The binder covers a stretch of β-strand on its target, an IS200/IS605 family transposase from a Bacteroidota bacterium, together with nearby histidines, aromatic side chains and a positively charged loop. It is a 63-residue minibinder that lays its second helix against this surface and pairs a strand of its own with the target's.

The target sequence is: MPQIAAGFMPVESYERINEIKMGQNKLSLWVHLVWGVKKRRHLIHEEAKQILYSKVLEVCESKGYDVVEMNGMPDHVHILLRLHPTHSISEIVKNIKGSTSTWLNHQIEMEEYFEWQDGYGAFSVSSYKVGAVIKYIQNQQQHHANNDFDTEMKFLNSFSQ

The starting binder is: MSDAVEEMAELIKAENISLESFIFYALELLDDADDEDKDEVIELAEERLKKEGNPDAVIVRDD

Co-folded model of the target and the binder:
Amino acid sequence: MPQIAAGFMPVESYERINEIKMGQNKLSLWVHLVWGVKKRRHLIHEEAKQILYSKVLEVCESKGYDVVEMNGMPDHVHILLRLHPTHSISEIVKNIKGSTSTWLNHQIEMEEYFEWQDGYGAFSVSSYKVGAVIKYIQNQQQHHANNDFDTEMKFLNSFSQ
Amino acid sequence: MSDAVEEMAELIKAENISLESFIFYALELLDDADDEDKDEVIELAEERLKKEGNPDAVIVRDD
Repeated sequence: MPQIAAGFMPVESYERINEIKMGQNKLSLWVHLVWGVKKRRHLIHEEAKQILYSKVLEVCESKGYDVVEMNGMPDHVHILLRLHPTHSISEIVKNIKGSTSTWLNHQIEMEEYFEWQDGYGAFSVSSYKVGAVIKYIQNQQQHHANNDFDTEMKFLNSFSQ
Repeated sequence: MSDAVEEMAELIKAENISLESFIFYALELLDDADDEDKDEVIELAEERLKKEGNPDAVIVRDD
């Protein structure tokens, strides 16, 4: 689905999930996570992307993780997360990586065995900049197609201040 | 000093590299590093991130 970024979670589902979680815990802690496929292989094409993103959503609903937005390219993913006080970032990443790699290899014939790289990058996000980060994540394909590193660098730096 | 630590030390000197590219190359080196060297790879990467005005960005090992 070429609209996965913009329609990954239907607006109705997104609003309901946020209402439930915000009613129980009112922390404004936002984290932008990034990680890639092992060796930066380009394995997350359209079919794999849909399977991957559906599995991430399933795991997050099952575990109560508040994933606000997700998108990526064939070699990496971005996830914007609202962190709850009873969850750890490391456990969230571990559960997502473990479930998705196993599921992808089971569900489709990959060009190569699918593996995530070790580790991840994490950025804190100011609550008033969350909307801008959502748009950045939604537009990943556009950012890479334009190849405008100077503009992209300024954009990323503005989120961490 | 392992090969991954040496490569990371060279990566942090790179000019005109985007933040996103730097993070993914750093994660690649982290993935390749022996377990005993992974923390040093992270320390070097975070030194560059702080110097370049990204003090809230971190690189973390998987559990």

Nothing here has been tested at the bench: the structures and all effects on binding are a model's predictions. Each round mutates the incumbent, the best binder so far, and is judged against it.

## Round 1

Does the binder lose affinity with E to D at position 20, F to E at 24, E to M at 28 and R to F at 61? Yes, a large loss is predicted, and the model cannot place the variant reliably.

In the incumbent, E20 hydrogen-bonds to the target's H76, Y136 and H144, while F24 rests on the target's V34, W35, G36, R40 and H76. Shortening one and charging the other may undermine the helix, but the four mutations cannot be judged separately.

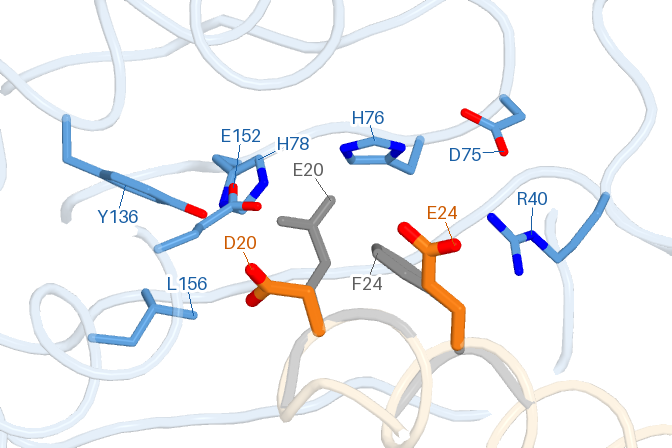
F to E at 24 and E to D at 20, overlaid on the incumbent's pose near the target's R40, H76 and Y136, with old side chains gray, new ones orange and target residues blue. Each close-up shows one of several predicted models, with close polar atoms joined by dashes; only those that persist from model to model count as bonds in the text.

## Round 2

Which way does L to Q at position 27 shift affinity? Downward, the model predicts.

Binder L27, in the second helix, lies against the target's Q117, G119 and Y120. Glutamine gains a hydrogen bond to the Y120 backbone but stops packing on that residue. This flat patch probably suits a nonpolar side chain better than an amide.

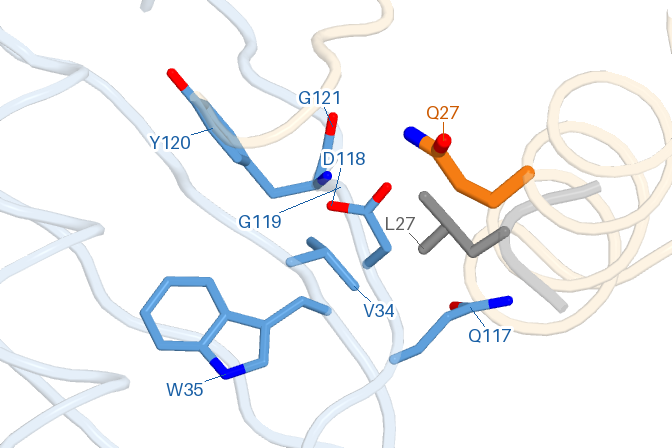
L to Q at 27, beside the target's Q117, G119 and Y120.

## Round 3

Could F to R at position 24, L to Q at 30, D to N at 31 and A to I at 57 weaken the interaction? Yes, they are expected to weaken it.

Binder R24 forms a salt bridge with the target's D75 but gives up most of the phenylalanine's packing. N31, being neutral, loses the salt bridge to the target's K38. Binder Q30 hydrogen-bonds to the target's D118 backbone, and I57 still meets the target's F123. The losses seem to outweigh the gains, though no single cause stands out.

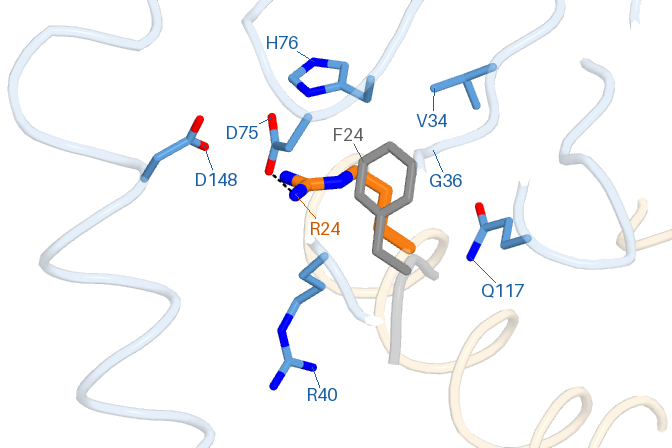
F to R at 24, among the target's V34, R40, D75 and H76.

## Round 4

After D to E at position 62, does the binder hold on more or less avidly? Less avidly, according to the model.

This loop residue follows the binder's strand. Both acids form a salt bridge with the target's K97, but with the longer one the backbone hydrogen bond to the target's D118 disappears, as does the bond from binder D63 to the target's S90. Length appears to matter here as well as charge.

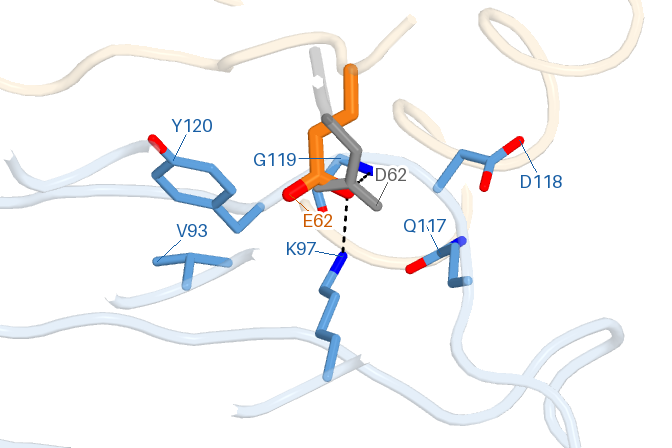
D to E at 62, near the target's K97, D118 and G119.

## Round 5

Taken together, are D to E at position 31, I to V at 59, V to F at 60 and R to S at 61 enhancing, reducing or neutral for affinity? They are predicted to reduce it.

The binder shifts, and its E31 only grazes the target's K38 and D118, which aspartate engaged through a salt bridge and a hydrogen bond. Binder F60 keeps the backbone pairing with the target's Y120, while positions 59 and 61 remain marginal. Position 31 is a plausible but unproven culprit.

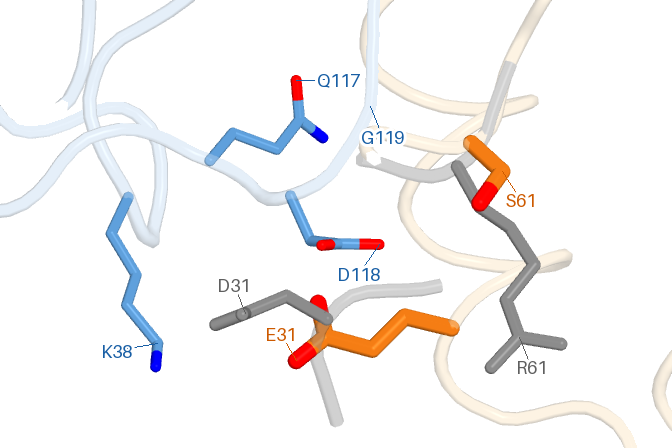
D to E at 31 and R to S at 61, near the target's K38 and D118.

## Round 6

Does L to Y at position 19 cost the binder affinity? Yes, predicted affinity falls.

Binder L19, early in the second helix, nestles against the target's F123, M153 and L156. Tyrosine merely brushes F123, suggesting that its rigid, hydroxyl-tipped ring fits this greasy patch poorly.

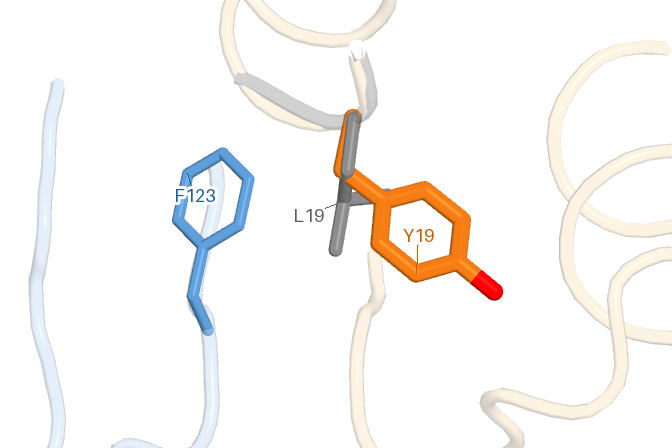
L to Y at 19 beside the target's F123, with the old binder overlaid on the new pose.

## Round 7

In which direction does N to H at position 54 move affinity? Upward, in the prediction, and this variant becomes the incumbent.

Binder N54, in the loop before the strand, hydrogen-bonds to the target's N157, whereas histidine makes no lasting contact. Binder E20 also ceases to sit near the like charge of the target's E152. That relief may help, but the contacts do not clearly explain the gain.

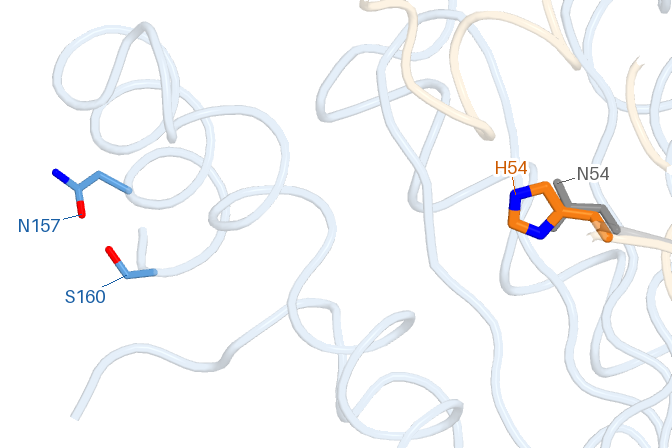
N to H at 54, near the target's N157 and S160.

## Round 8

Might E to G at position 20 weaken the interaction? Yes, the model expects it to.

Without a side chain, binder position 20 loses its hydrogen bonds to the target's Y136 and H144. Binder F24 and D31 also shed contacts. The glutamate appears to anchor the helix, which glycine's flexibility may further unsettle.

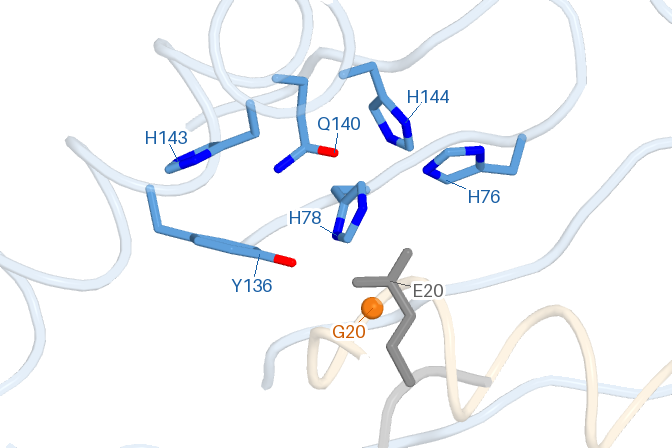
E to G at 20, facing the target's H76, H78, Y136 and H144.

## Round 9

With F to Q at position 24, E to L at 28, D to L at 62 and D to E at 63, is binding more or less avid? Much less avid, by prediction, with no dependable placement on the target.

The mutations remove the binder's aromatic ring at 24 and the charge at 62 that pairs with the target's K97. Disturbing helix and loop together may be too much, but the variant offers no reliable contacts to inspect.

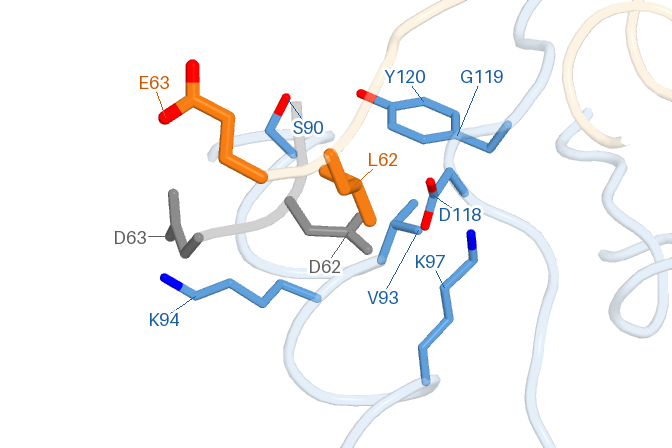
D to L at 62 and D to E at 63, near the target's S90, K97 and D118.

## Round 10

Is D to L at position 63 enhancing, reducing or neutral? Its predicted effect on affinity is neutral, so the incumbent stays.

The binder's last residue trades a hydrogen bond to the target's S90 for packing on the target's S90, E91 and K94. The pose shifts, rearranging the contacts of binder E20. That terminal hydrogen bond looks replaceable.

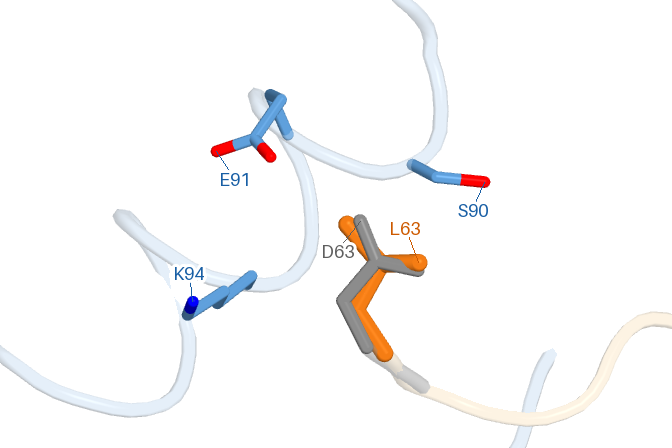
D to L at 63, beside the target's S90, E91 and K94.

## Round 11

Is affinity lost with D to R at position 32? No, computed affinity is about the same, and the mutation is not kept.

Binder D32 formed a salt bridge with the target's K39 in the starting design, but scarcely reaches it in the incumbent. Arginine makes no steady contact. Reversing the charge at such a loose edge apparently costs little.

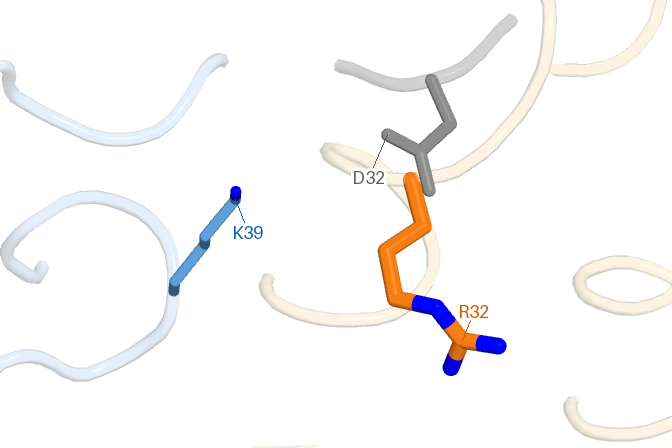
D to R at 32, near the target's K39.

## Round 12

Where does E to A at position 28 send affinity? Downward, the model predicts.

Binder E28, in the second helix, only skims the target's R40 and Q117. Alanine loses touch with R40, and binder F24 comes off the target's W35. Even without close contact, an acid may contribute by attracting the arginine.

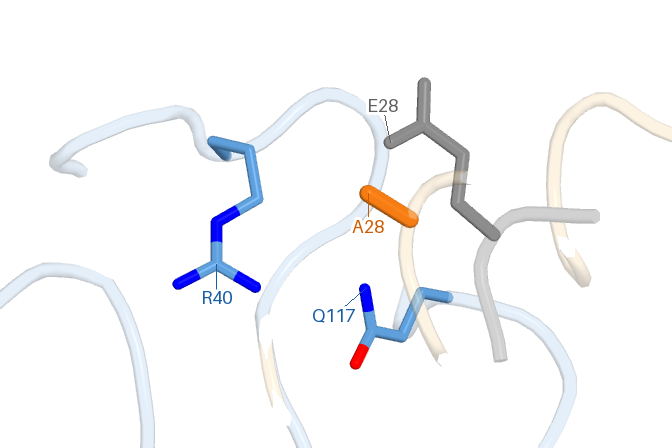
E to A at 28, near the target's R40 and Q117.

## Round 13

Could E to D at position 28 weaken the interaction? That is unlikely: it is predicted to strengthen it, and this variant takes over as incumbent.

Binder D28 packs against the target's R40, forms a salt bridge with it and hydrogen-bonds to the target's Q117. Read alongside alanine, this suggests that the site rewards a negative charge and that the shorter acid places it better.

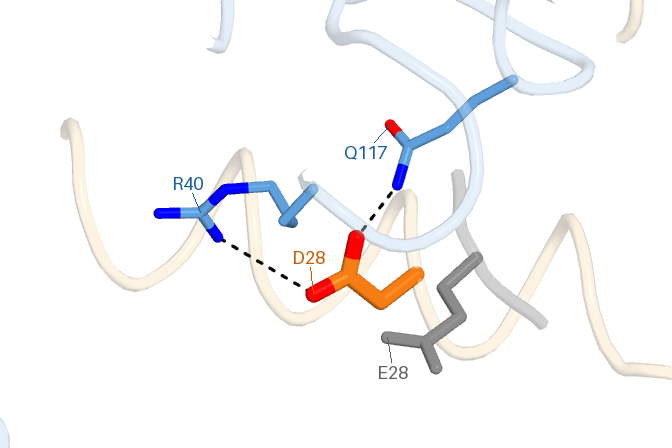
E to D at 28, with the target's R40 and Q117.

## Round 14

After E to D at position 20, S to N at 21, A to L at 57 and R to Q at 61, does the binder grip more or less avidly? Far less avidly, in the model.

Binder D20 still bonds to the target's Y136 and H144, but exchanges the target's H76 and H143 for H78. Binder N21 loses serine's bond to the target's E152. Although binder L57 meets the target's F123, binder L19 and I23 both leave that ring. Their departure may be costly, but cannot be pinned on one mutation.

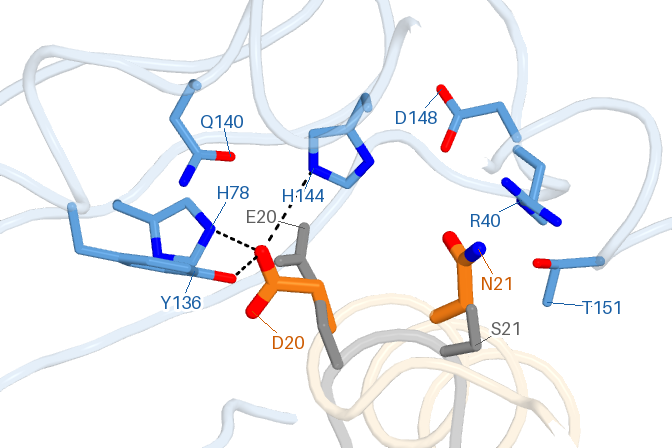
E to D at 20 and S to N at 21, near the target's H78, Y136 and H144.

## Round 15

How would you class F to M at position 24, Y to R at 25, L to I at 29 and D to N at 56: enhancing, reducing or neutral? They enhance predicted affinity, and all four pass into the new incumbent.

Binder M24 keeps the packing on the target's R40 and H76 but releases V34 and W35. Binder R25 gives up tyrosine's contact with the target's L156, and I29 has no steady partner. Binder N56 retains the backbone pairing with the target's S124 and adds a hydrogen bond to that backbone. This could firm up the strand's end, though the credit belongs to the group.

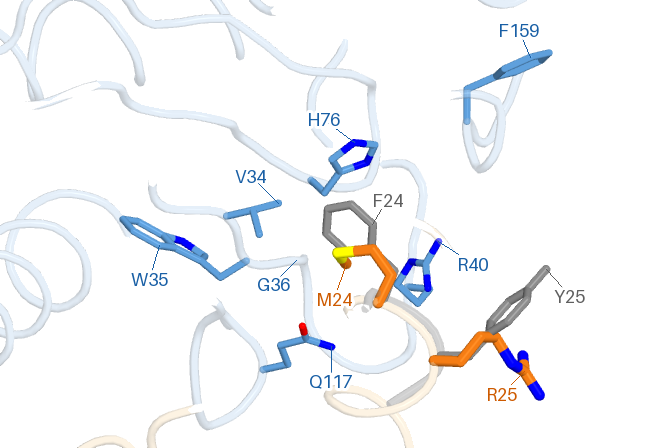
F to M at 24 and Y to R at 25, near the target's V34, W35, R40 and H76.

## Round 16

Does the binder give up affinity with L to E at position 19? Yes, a loss is predicted.

Both binder side chains pack on the target's F123, so the contacts alone do not show why. Putting a charge against an aromatic surface probably carries a cost in lost hydration. As with tyrosine, the more polar residue fares worse than leucine.

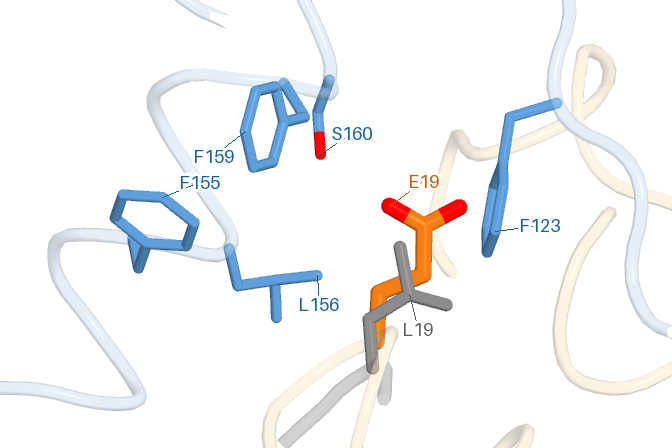
L to E at 19, near the target's F123, F155 and L156.

## Round 17

Which way does affinity go with S to D at position 21, M to L at 24, R to H at 25 and I to L at 59? Downward, by the model's estimate.

Binder D21 gains a salt bridge with the target's R40, while binder D28 loses its own, as though the acids compete. Binder L24 adds packing on the target's W35, and positions 25 and 59 make little contact. The exchange at R40 may be unfavorable, but it is not tested alone.

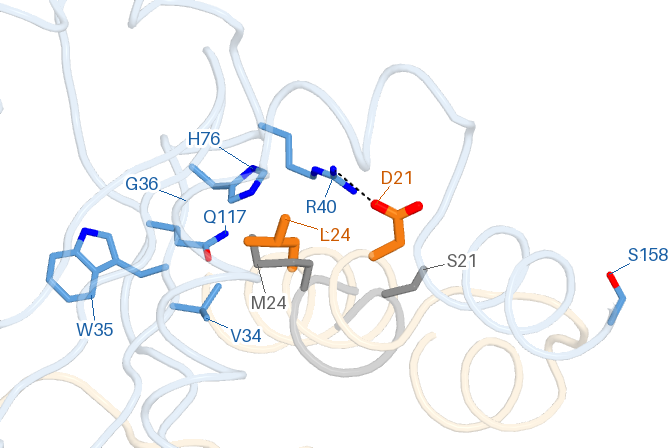
M to L at 24 and S to D at 21, near the target's W35, R40 and H76.

## Round 18

Might V to S at position 58 weaken the interaction? Probably not: modelled binding stays similar, and the incumbent keeps its valine.

Serine loses the packing on the target's A122 but preserves the backbone hydrogen bonding to it. This position in the binder's strand seems to work mainly through its main chain.

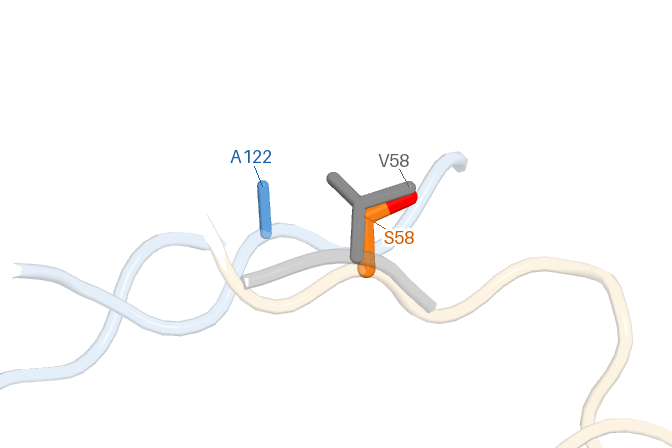
V to S at 58, beside the target's A122.

## Round 19

After E to R at position 20, is binding more or less avid? Much less avid, the model predicts, so the incumbent stands.

Binder E20 hydrogen-bonds to the target's H76, H78 and Y136. Arginine loses those bonds, instead bonding to the target's H144 and lying against H76 and F149. The site appears to need a hydrogen-bond acceptor, which neither arginine nor glycine offers as a side chain.

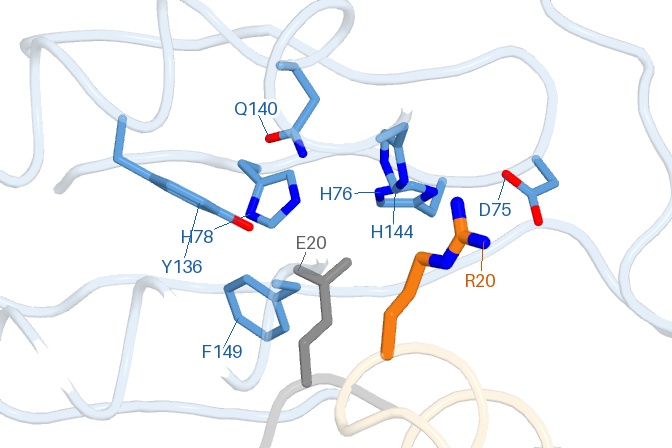
E to R at 20, among the target's H76, H78, Y136 and H144.

## What the predictions favor

The best design is the variant from round 15, which also carries the mutations from rounds 7 and 13. It is predicted to bind far better than the starting binder, with a confidently modelled interface.

Its sequence is: MSDAVEEMAELIKAENISLESFIMRALDILDDADDEDKDEVIELAEERLKKEGHPNAVIVRDD

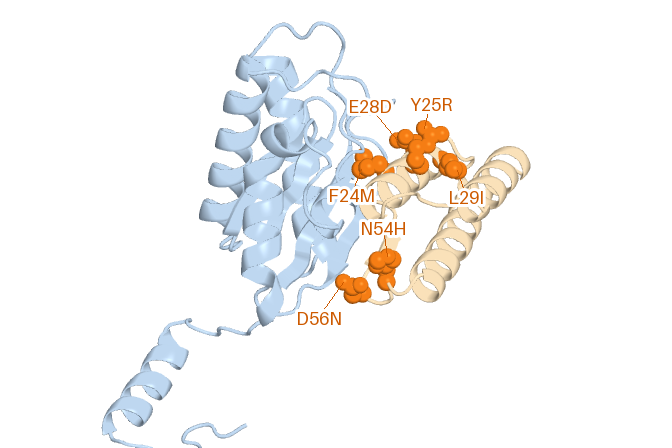
The final complex, with the target pale blue, the binder pale orange and side chains that differ from the start as orange spheres.

Along the binder's helix, the predictions favor glutamate at 20 for the target's H76, H78 and Y136, and aspartate at 28 for the target's R40 and Q117. Aspartate at 31 meets the target's K38, although its replacements appear only in groups. Nonpolar side chains lie between these anchors: binder L19 and I23 on the target's F123, M24 on the target's R40 and H76, and L27 on the target's G119 and Y120.

Binder positions 56, 58 and 60 pair with the backbone of the target's S124, A122 and Y120, and a short acid at 62 engages the target's K97. Binder positions 32, 58 and 63 each tolerate a very different side chain, while H54 is favored for reasons that remain unclear.

The predictions argue against polar replacements at binder positions 19 and 27, removing or reversing the charge at 20, removing it at 28, and lengthening the acid at 62. This target appears to want accurately placed carboxylates around a nonpolar helix face, with the strand pairing intact.